# Mutations in a nanobody designed against the Lachnospiraceae protease Prp

The starting design was a 123-residue nanobody (VHH), modelled with its CDR2 along a strand of the target and its CDR3 against a neighbouring helix. The target was the ribosomal processing cysteine protease Prp from Lachnospiraceae. All structures and binding effects described here were computed, not measured.

Target sequence: MIRVTVLKDQNLYREFSCIGHAGFDEYGQDIVCAAVSMLVINTINSISSFTKDAISVSSNEEEGRIVCQLPESYSDGCKLLIDSMLLGIREVSEQYGPEFITLTIKEV

Starting nanobody: QVQLVESGGGLVQAGGSLRLSCAASGRTSSTYVMAWFRQAPGKEREFVAAVTKNGSTFYADSVKGRFTISRDNAKNTVFLQMNSLKPEDTAVYYCAAGTNLFGLFRPEAYEYWGQGTQVTVSS

Modelled complex:
């Protein structure tokens, strides 16, 4: 199961994280893991490539965890890229259900 | 072509600090991402930290909060400030550079490598 968490301060994204394990014995979980991982990694890379916003990313390969922290302020382009990522994650979550992926948005 | 030269390694007691430097020369378009990897004896080369030209930073969880990567784009130089060093940080530290953000945590994403600098943390 993949868990995506987004921390918000009112209208500002503060952090997003993705935690999950590859489920080799469950076909649907492997597909969901690959799709969500690509969405998250592509978004991080897109912010780094296409915007001047400086993000801070940490990862733990064994836990399958990646955490991206946003700067105090960020560009409209950064916001758009994160919104685009969340659109894709919500669609995957709706298609496969909570046994494969959860998306949680928390106010901080 | 890009050449990478590391410096700043050495012996330090646990809890101490070191600052590594890596100067890149040559084609600056080939250094969009600069990173540090490390390799302890008998282990595979592992990701430590990376920084892009726009200042985005990437860290292995094991060093987050203790290590800080930074770069000076004008000098095409990357730095690794290593604080609160532990014996398990003992390794040869390699500077790497490339343009491929996909898989930047993996050595295969990097086209250019330095020769390495030894960091030894005594207990």

Residues are numbered sequentially along each chain, without an antibody scheme, and belong to the nanobody unless assigned to the target.

In CDR2, T57 and Y59 paired backbone to backbone with target I55, V57 and S59. Framework D61 extended this pairing and formed a salt bridge with target R65, while K64 contacted the same strand. F58 lay against target I44 and V57, and Y32, N54 and S56 made hydrogen bonds around target S48, near the end of the helix. In CDR3, L101 and F102 rested on the helix, and F105 on target S59 and I66.

Each candidate was made from, and compared with, the best design up to that point, called the baseline.

## S56H/F58N

S56 hydrogen-bonded to target S48 and the backbone of target I55, and F58 packed against target I44 and V57. Predicted affinity was much lower with the two mutations, and no reliable pose emerged. Histidine may have crowded the serine's site, and asparagine is a poor partner for aliphatic side chains, but the effects could not be separated.

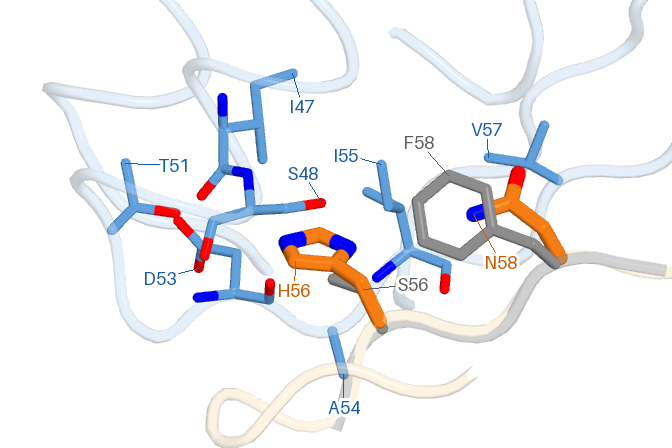
S56H/F58N laid onto the baseline pose near target S48, I55 and V57, with old side chains gray, new ones orange and target residues blue. Dashes in these pictures mark polar contacts in a single prediction; the discussion ignores those that don't recur across predictions.

## Y32S/V33A

In CDR1, Y32 hydrogen-bonded to the backbone of target S48, while V33 had no stable target contact. The pair gave a large predicted gain and became the baseline.

Neither new residue held a contact, but others appeared: S56 packed against target I55, F102 packed against target I41, and K64 hydrogen-bonded to target S58. Smaller side chains may have let the neighbouring loops settle closer to the target, although neither mutation was tested alone.

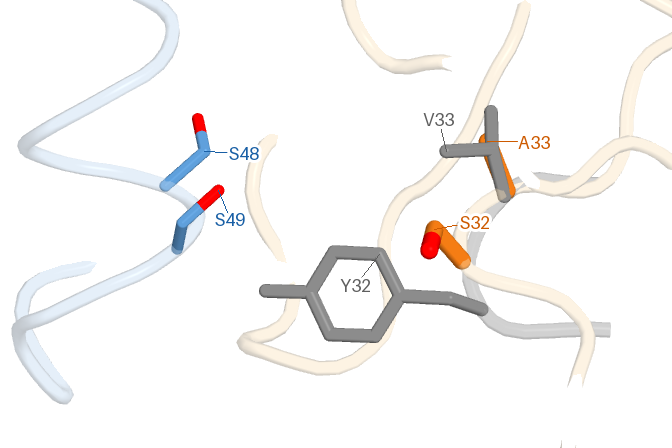
Y32S/V33A with target S48 and S49.

## S56M/F58V

S56 now lay against target I55 as well as making its hydrogen bonds, and F58 still covered target I44 and V57. This candidate came out far behind in the prediction, without a dependable pose. Methionine lacks the serine hydroxyl and valine has much less reach than phenylalanine, so either could have been responsible.

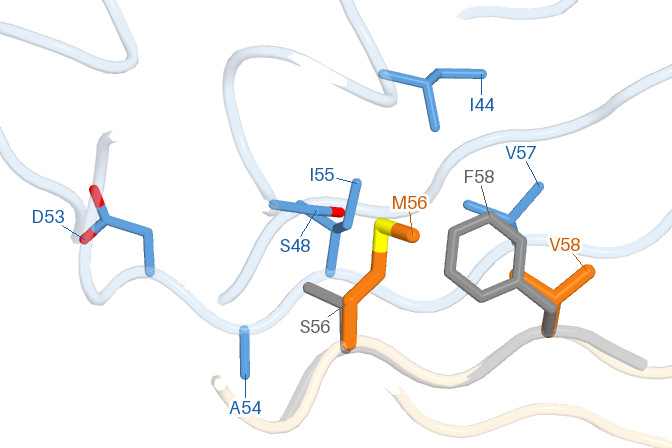
S56M/F58V laid onto the baseline pose near target I44, S48, I55 and V57.

## F105W

F105 of CDR3 rested on target S59 in this baseline. The predicted effect of tryptophan was strongly negative, and the nanobody could not be placed with confidence. The larger indole ring probably fitted poorly against the strand.

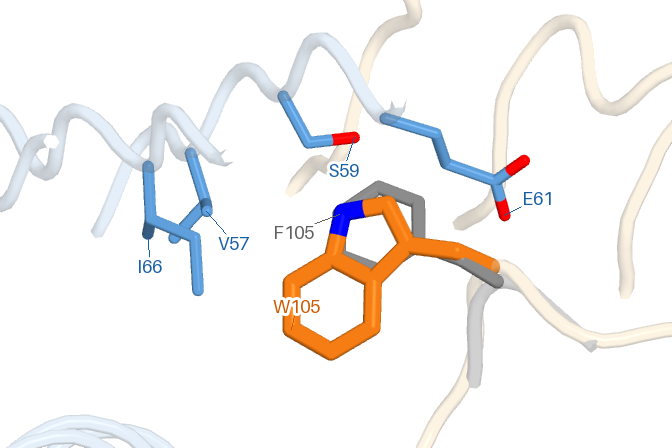
F105W with target V57, S59, E61 and I66.

## T57P

T57 formed main-chain hydrogen bonds with target I55 and V57. Proline caused a large predicted loss and left no credible pose. It has no amide hydrogen to donate and restricts the backbone, so it most likely broke the strand pairing.

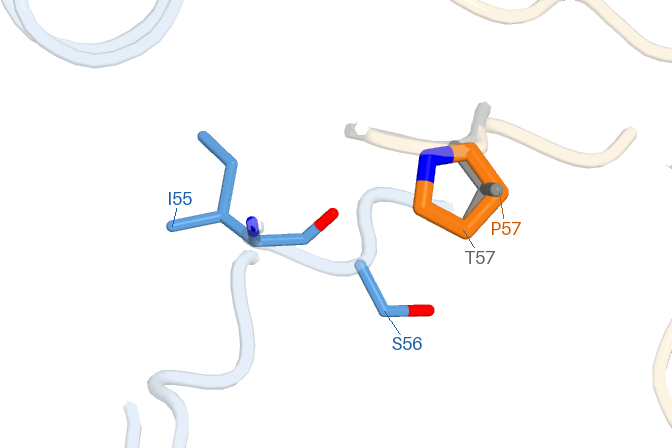
T57P laid onto the baseline pose beside target I55 and S56.

## N54V/F58L

N54 packed against target S48 and hydrogen-bonded to the backbone of target I47, S48, T51 and D53, where the helix runs into a loop. F58 sat on target I44 and V57. Together the mutations made predicted affinity much lower, with no well-defined pose.

Valine cannot reproduce the hydrogen bonds of an asparagine side chain, and leucine lacks the flat face of phenylalanine. Either change may have contributed.

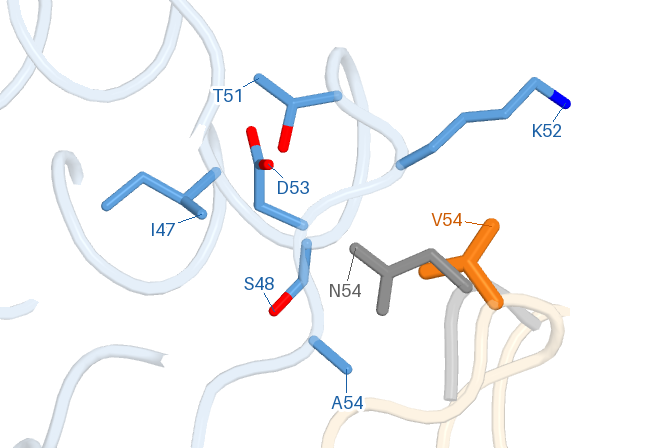
N54V laid onto the baseline pose among target I47, S48, T51 and D53.

## S56N/Y59F

S56 bridged target S48 and I55, while Y59 paired through its backbone with target V57 and S59. The prediction put this candidate far behind and gave no trustworthy pose. Phenylalanine can make the same backbone bonds as tyrosine, so the bulkier residue at 56 was the likelier cause, though Y59F was not tested separately.

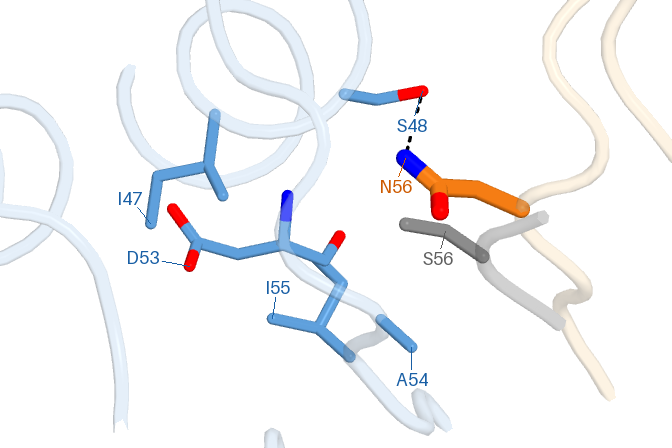
S56N with target I47, S48, D53, A54 and I55.

## S56T

This mutation added only a methyl group to S56, the serine between target S48 and I55. The result was a large predicted loss, again without a reliable pose. Threonine keeps a hydroxyl, so the likely problem was the size or branching of its side chain. A tight site would also fit the results for candidates with histidine, methionine or asparagine here.

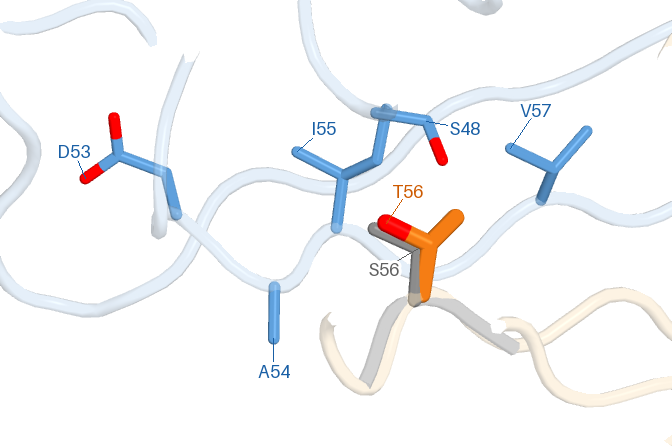
S56T with target S48, D53, A54, I55 and V57.

## G103D

G103 of CDR3 had no persistent contact with the target. Predicted affinity was higher with aspartate, and this candidate became the baseline, retaining Y32S/V33A.

D103 only grazed target I41. However, F102 gained a backbone hydrogen bond to target N45, and F105 spread onto target V57 and S58. Replacing a flexible glycine may have steadied the loop in a shape that presented both rings better.

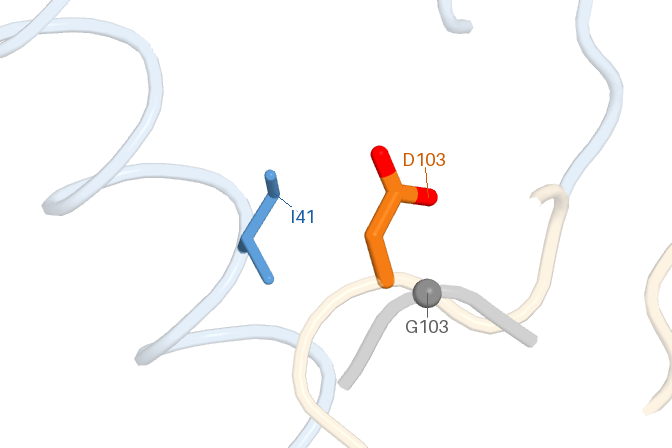
G103D beside target I41.

## F105L

F105 now lay across target V57, S58 and S59. With leucine, the predicted effect was strongly negative.

L105 made only marginal contact with target S59. The hydrogen bonds from K64 to target Q69 and from the F102 backbone to target N45 also disappeared. Hydrophobicity alone was apparently insufficient, and the broad phenyl ring may have helped seat the surrounding interface.

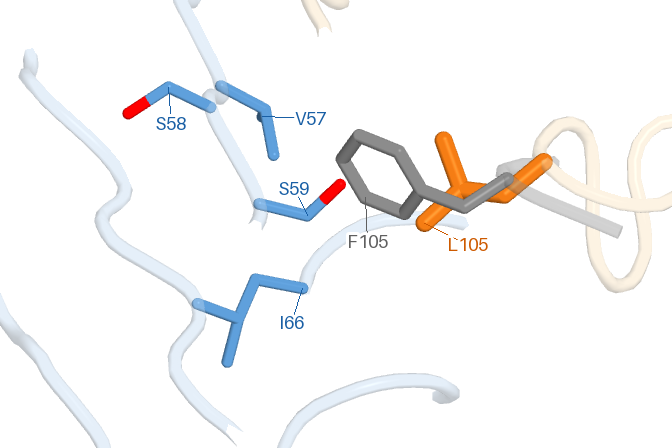
F105L with target V57, S58, S59 and I66.

## F102M/F105L

F102 packed against target M38 and I41 and bonded through its backbone to target N45, while F105 covered target V57 to S59. Replacing both rings brought a large predicted loss.

M102 merely brushed target N45, and L105 did the same at target S59. Methionine evidently did not maintain the helix packing, but F105L alone had already caused a large predicted loss, so the cost of F102M remained uncertain.

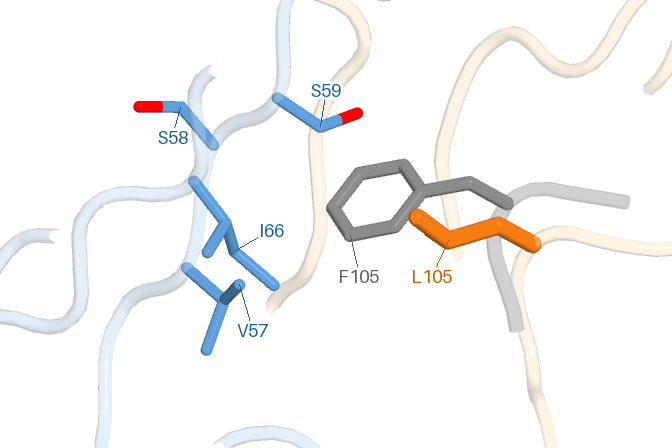
F105L with target V57, S58, S59 and I66, in the F102M/F105L candidate.

## F102W/D103E

F102 sat on target M38, I41 and N45, and D103 lightly touched target I41. This candidate came out behind in the prediction.

W102 kept the packing on target M38 and I41 and reached target N42, but lost the backbone bond to target N45. E103 made no stable contact. Either the larger ring or the longer acid may have shifted the loop.

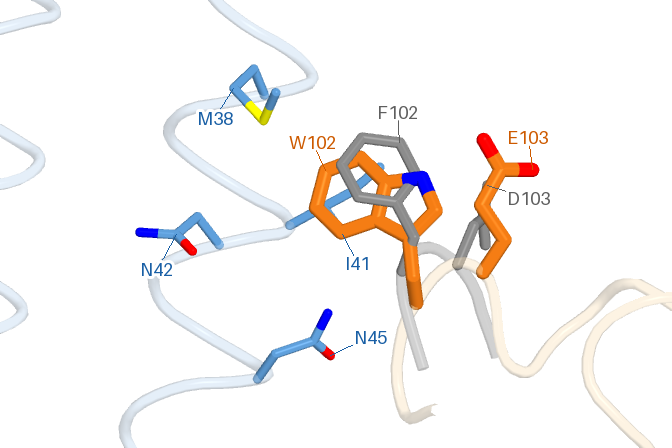
F102W/D103E with target M38, I41, N42 and N45.

## S29D/A109S

Neither S29 in CDR1 nor A109 in CDR3 had a lasting target contact. Predicted affinity was essentially unchanged, and the baseline was kept. The new residues also stayed clear of the target, which probably explains why the added charge and hydroxyl mattered little.

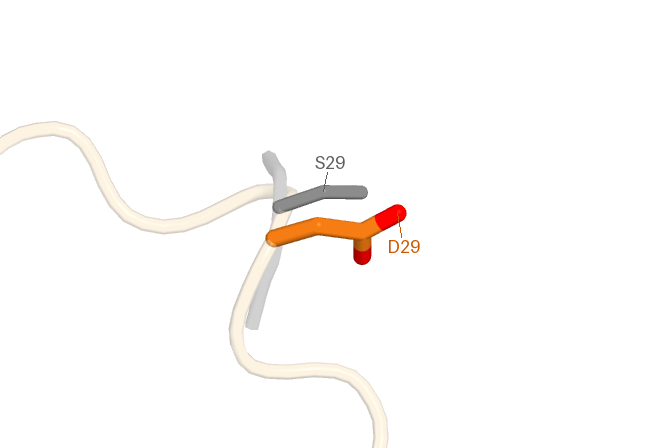
S29D, with no target residue near enough to be drawn.

## G55A/F105W

G55 of CDR2 just touched target A54, and F105 lay on target V57 to S59. The predicted effect of the pair was negative.

A55 still only skimmed target A54, while W105 packed against target I41 and I66 instead. N54 lost its packing on target S48 and its bonds to the backbone of target I47 and S48. New contacts formed between S56 and the backbone of target D53, D61 and target S58, and L101 and target S48, but apparently did not compensate.

Tryptophan was compatible with a pose here, unlike in the earlier candidate, perhaps because of G103D or G55A. The disturbance at N54 could have come from either mutation.

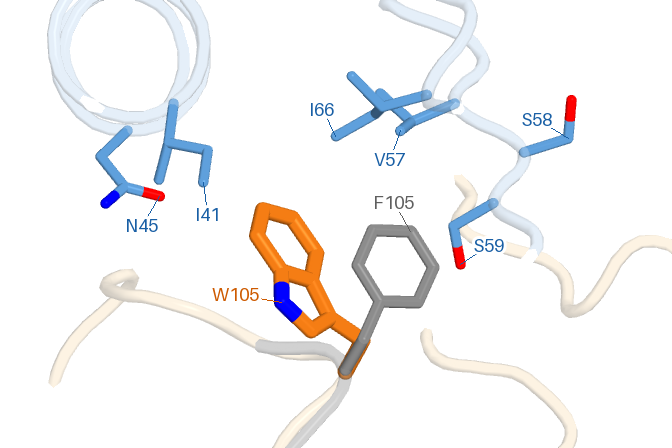
F105W with target I41, N45, V57, S58, S59 and I66.

## F58I/D103L

F58 covered target I44 and V57, and D103 was in slight contact with target I41. Predicted affinity was much lower, and no convincing pose was found. Isoleucine may not have filled the space left by the ring, and leucine may have altered the CDR3 loop. Their contributions were not separable.

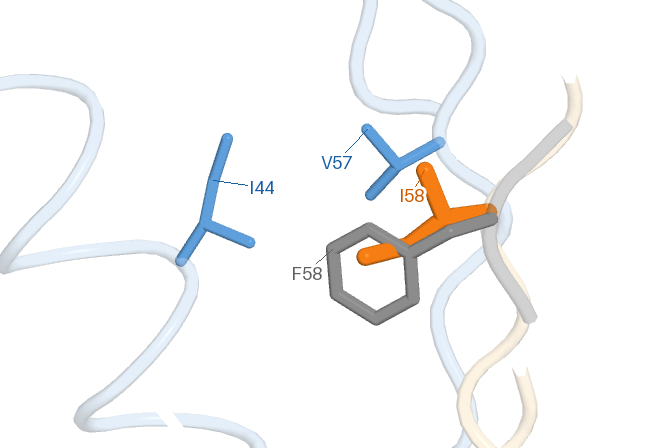
F58I with target I44 and V57.

## T31I/E111D

T31 in CDR1 and E111 in CDR3 both lacked stable target contacts. This candidate came out about level in the prediction and was not adopted. Neither new residue engaged the target. F102 lost its packing on target M38, which suggests that this particular contact contributed little.

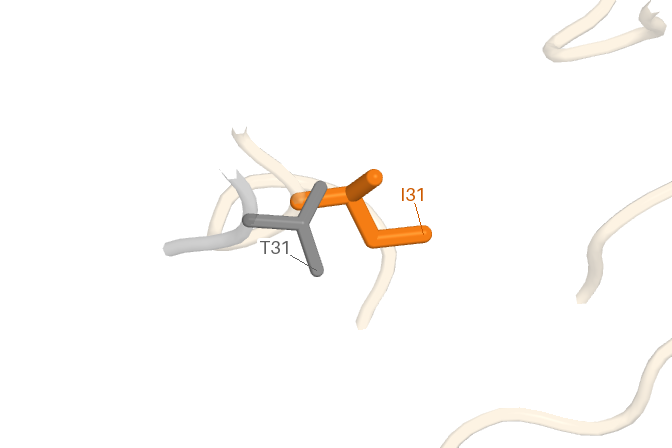
T31I, with no target residue within drawing distance.

## N54L/F105Q

N54 bonded to the target backbone at the end of the helix, and F105 rested on target V57 to S59. The mutations produced a large predicted loss, with no reliable pose. Leucine resembles asparagine in size but has no hydrogen-bonding side chain, and glutamine replaces a flat ring with a flexible polar group. Either could account for the result.

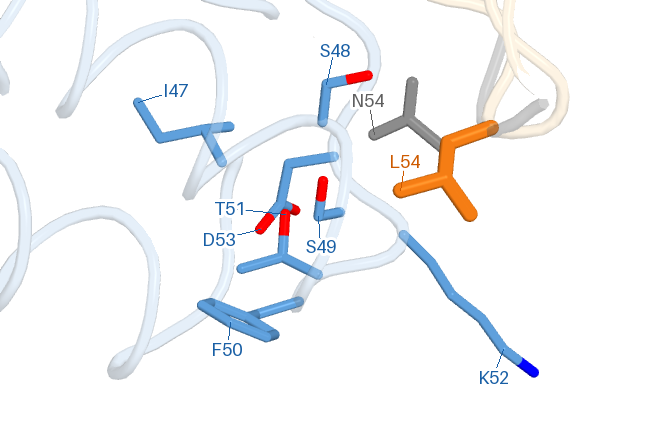
N54L laid onto the baseline pose near target I47, S48, T51 and D53.

## The final design and the target's preferences

The best design overall carried Y32S/V33A/G103D. It had a confidently modelled interface and much higher predicted affinity than the starting nanobody.

Final nanobody: QVQLVESGGGLVQAGGSLRLSCAASGRTSSTSAMAWFRQAPGKEREFVAAVTKNGSTFYADSVKGRFTISRDNAKNTVFLQMNSLKPEDTAVYYCAAGTNLFDLFRPEAYEYWGQGTQVTVSS

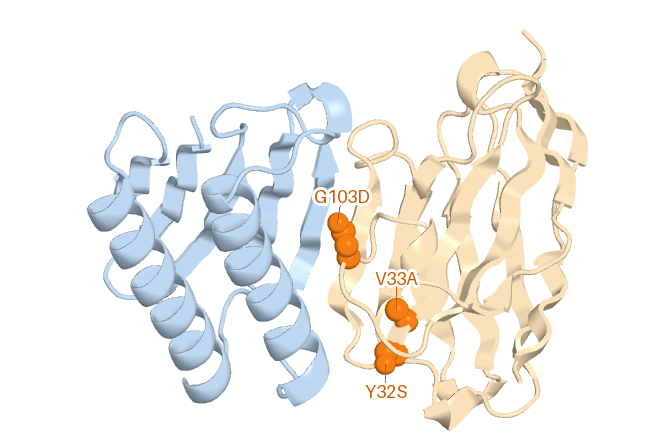
The final complex, with the target pale blue, the nanobody pale orange and the side chains changed by Y32S/V33A/G103D as orange spheres.

The predictions favor an intact backbone pairing of T57, Y59 and D61 with the target strand from I55 to S59, with no proline at 57. Beside it, D61 supplied an acid for target R65, and K64 hydrogen-bonded to target S58 and Q69, though neither was varied. Near the end of the target helix, they favor a small serine at 56, where even threonine brought a large predicted loss. They also favor keeping asparagine at 54 to bond with the target backbone, although it was only changed alongside other residues.

Phenylalanine is favored at 58 against target I44 and V57, at 102 against target M38 and I41, and at 105 across target V57 to S59. The evidence was firmest at 105, where leucine and tryptophan each lowered predicted affinity on their own. The backbones of L101 and F102 also bonded to target N45.

Both predicted gains came from residues that ended up with little or no target contact. For this surface, the predictions favor the small serine and alanine pair at 32 and 33 and aspartate at 103, while avoiding changes to the size or chemistry of the central contacting side chains.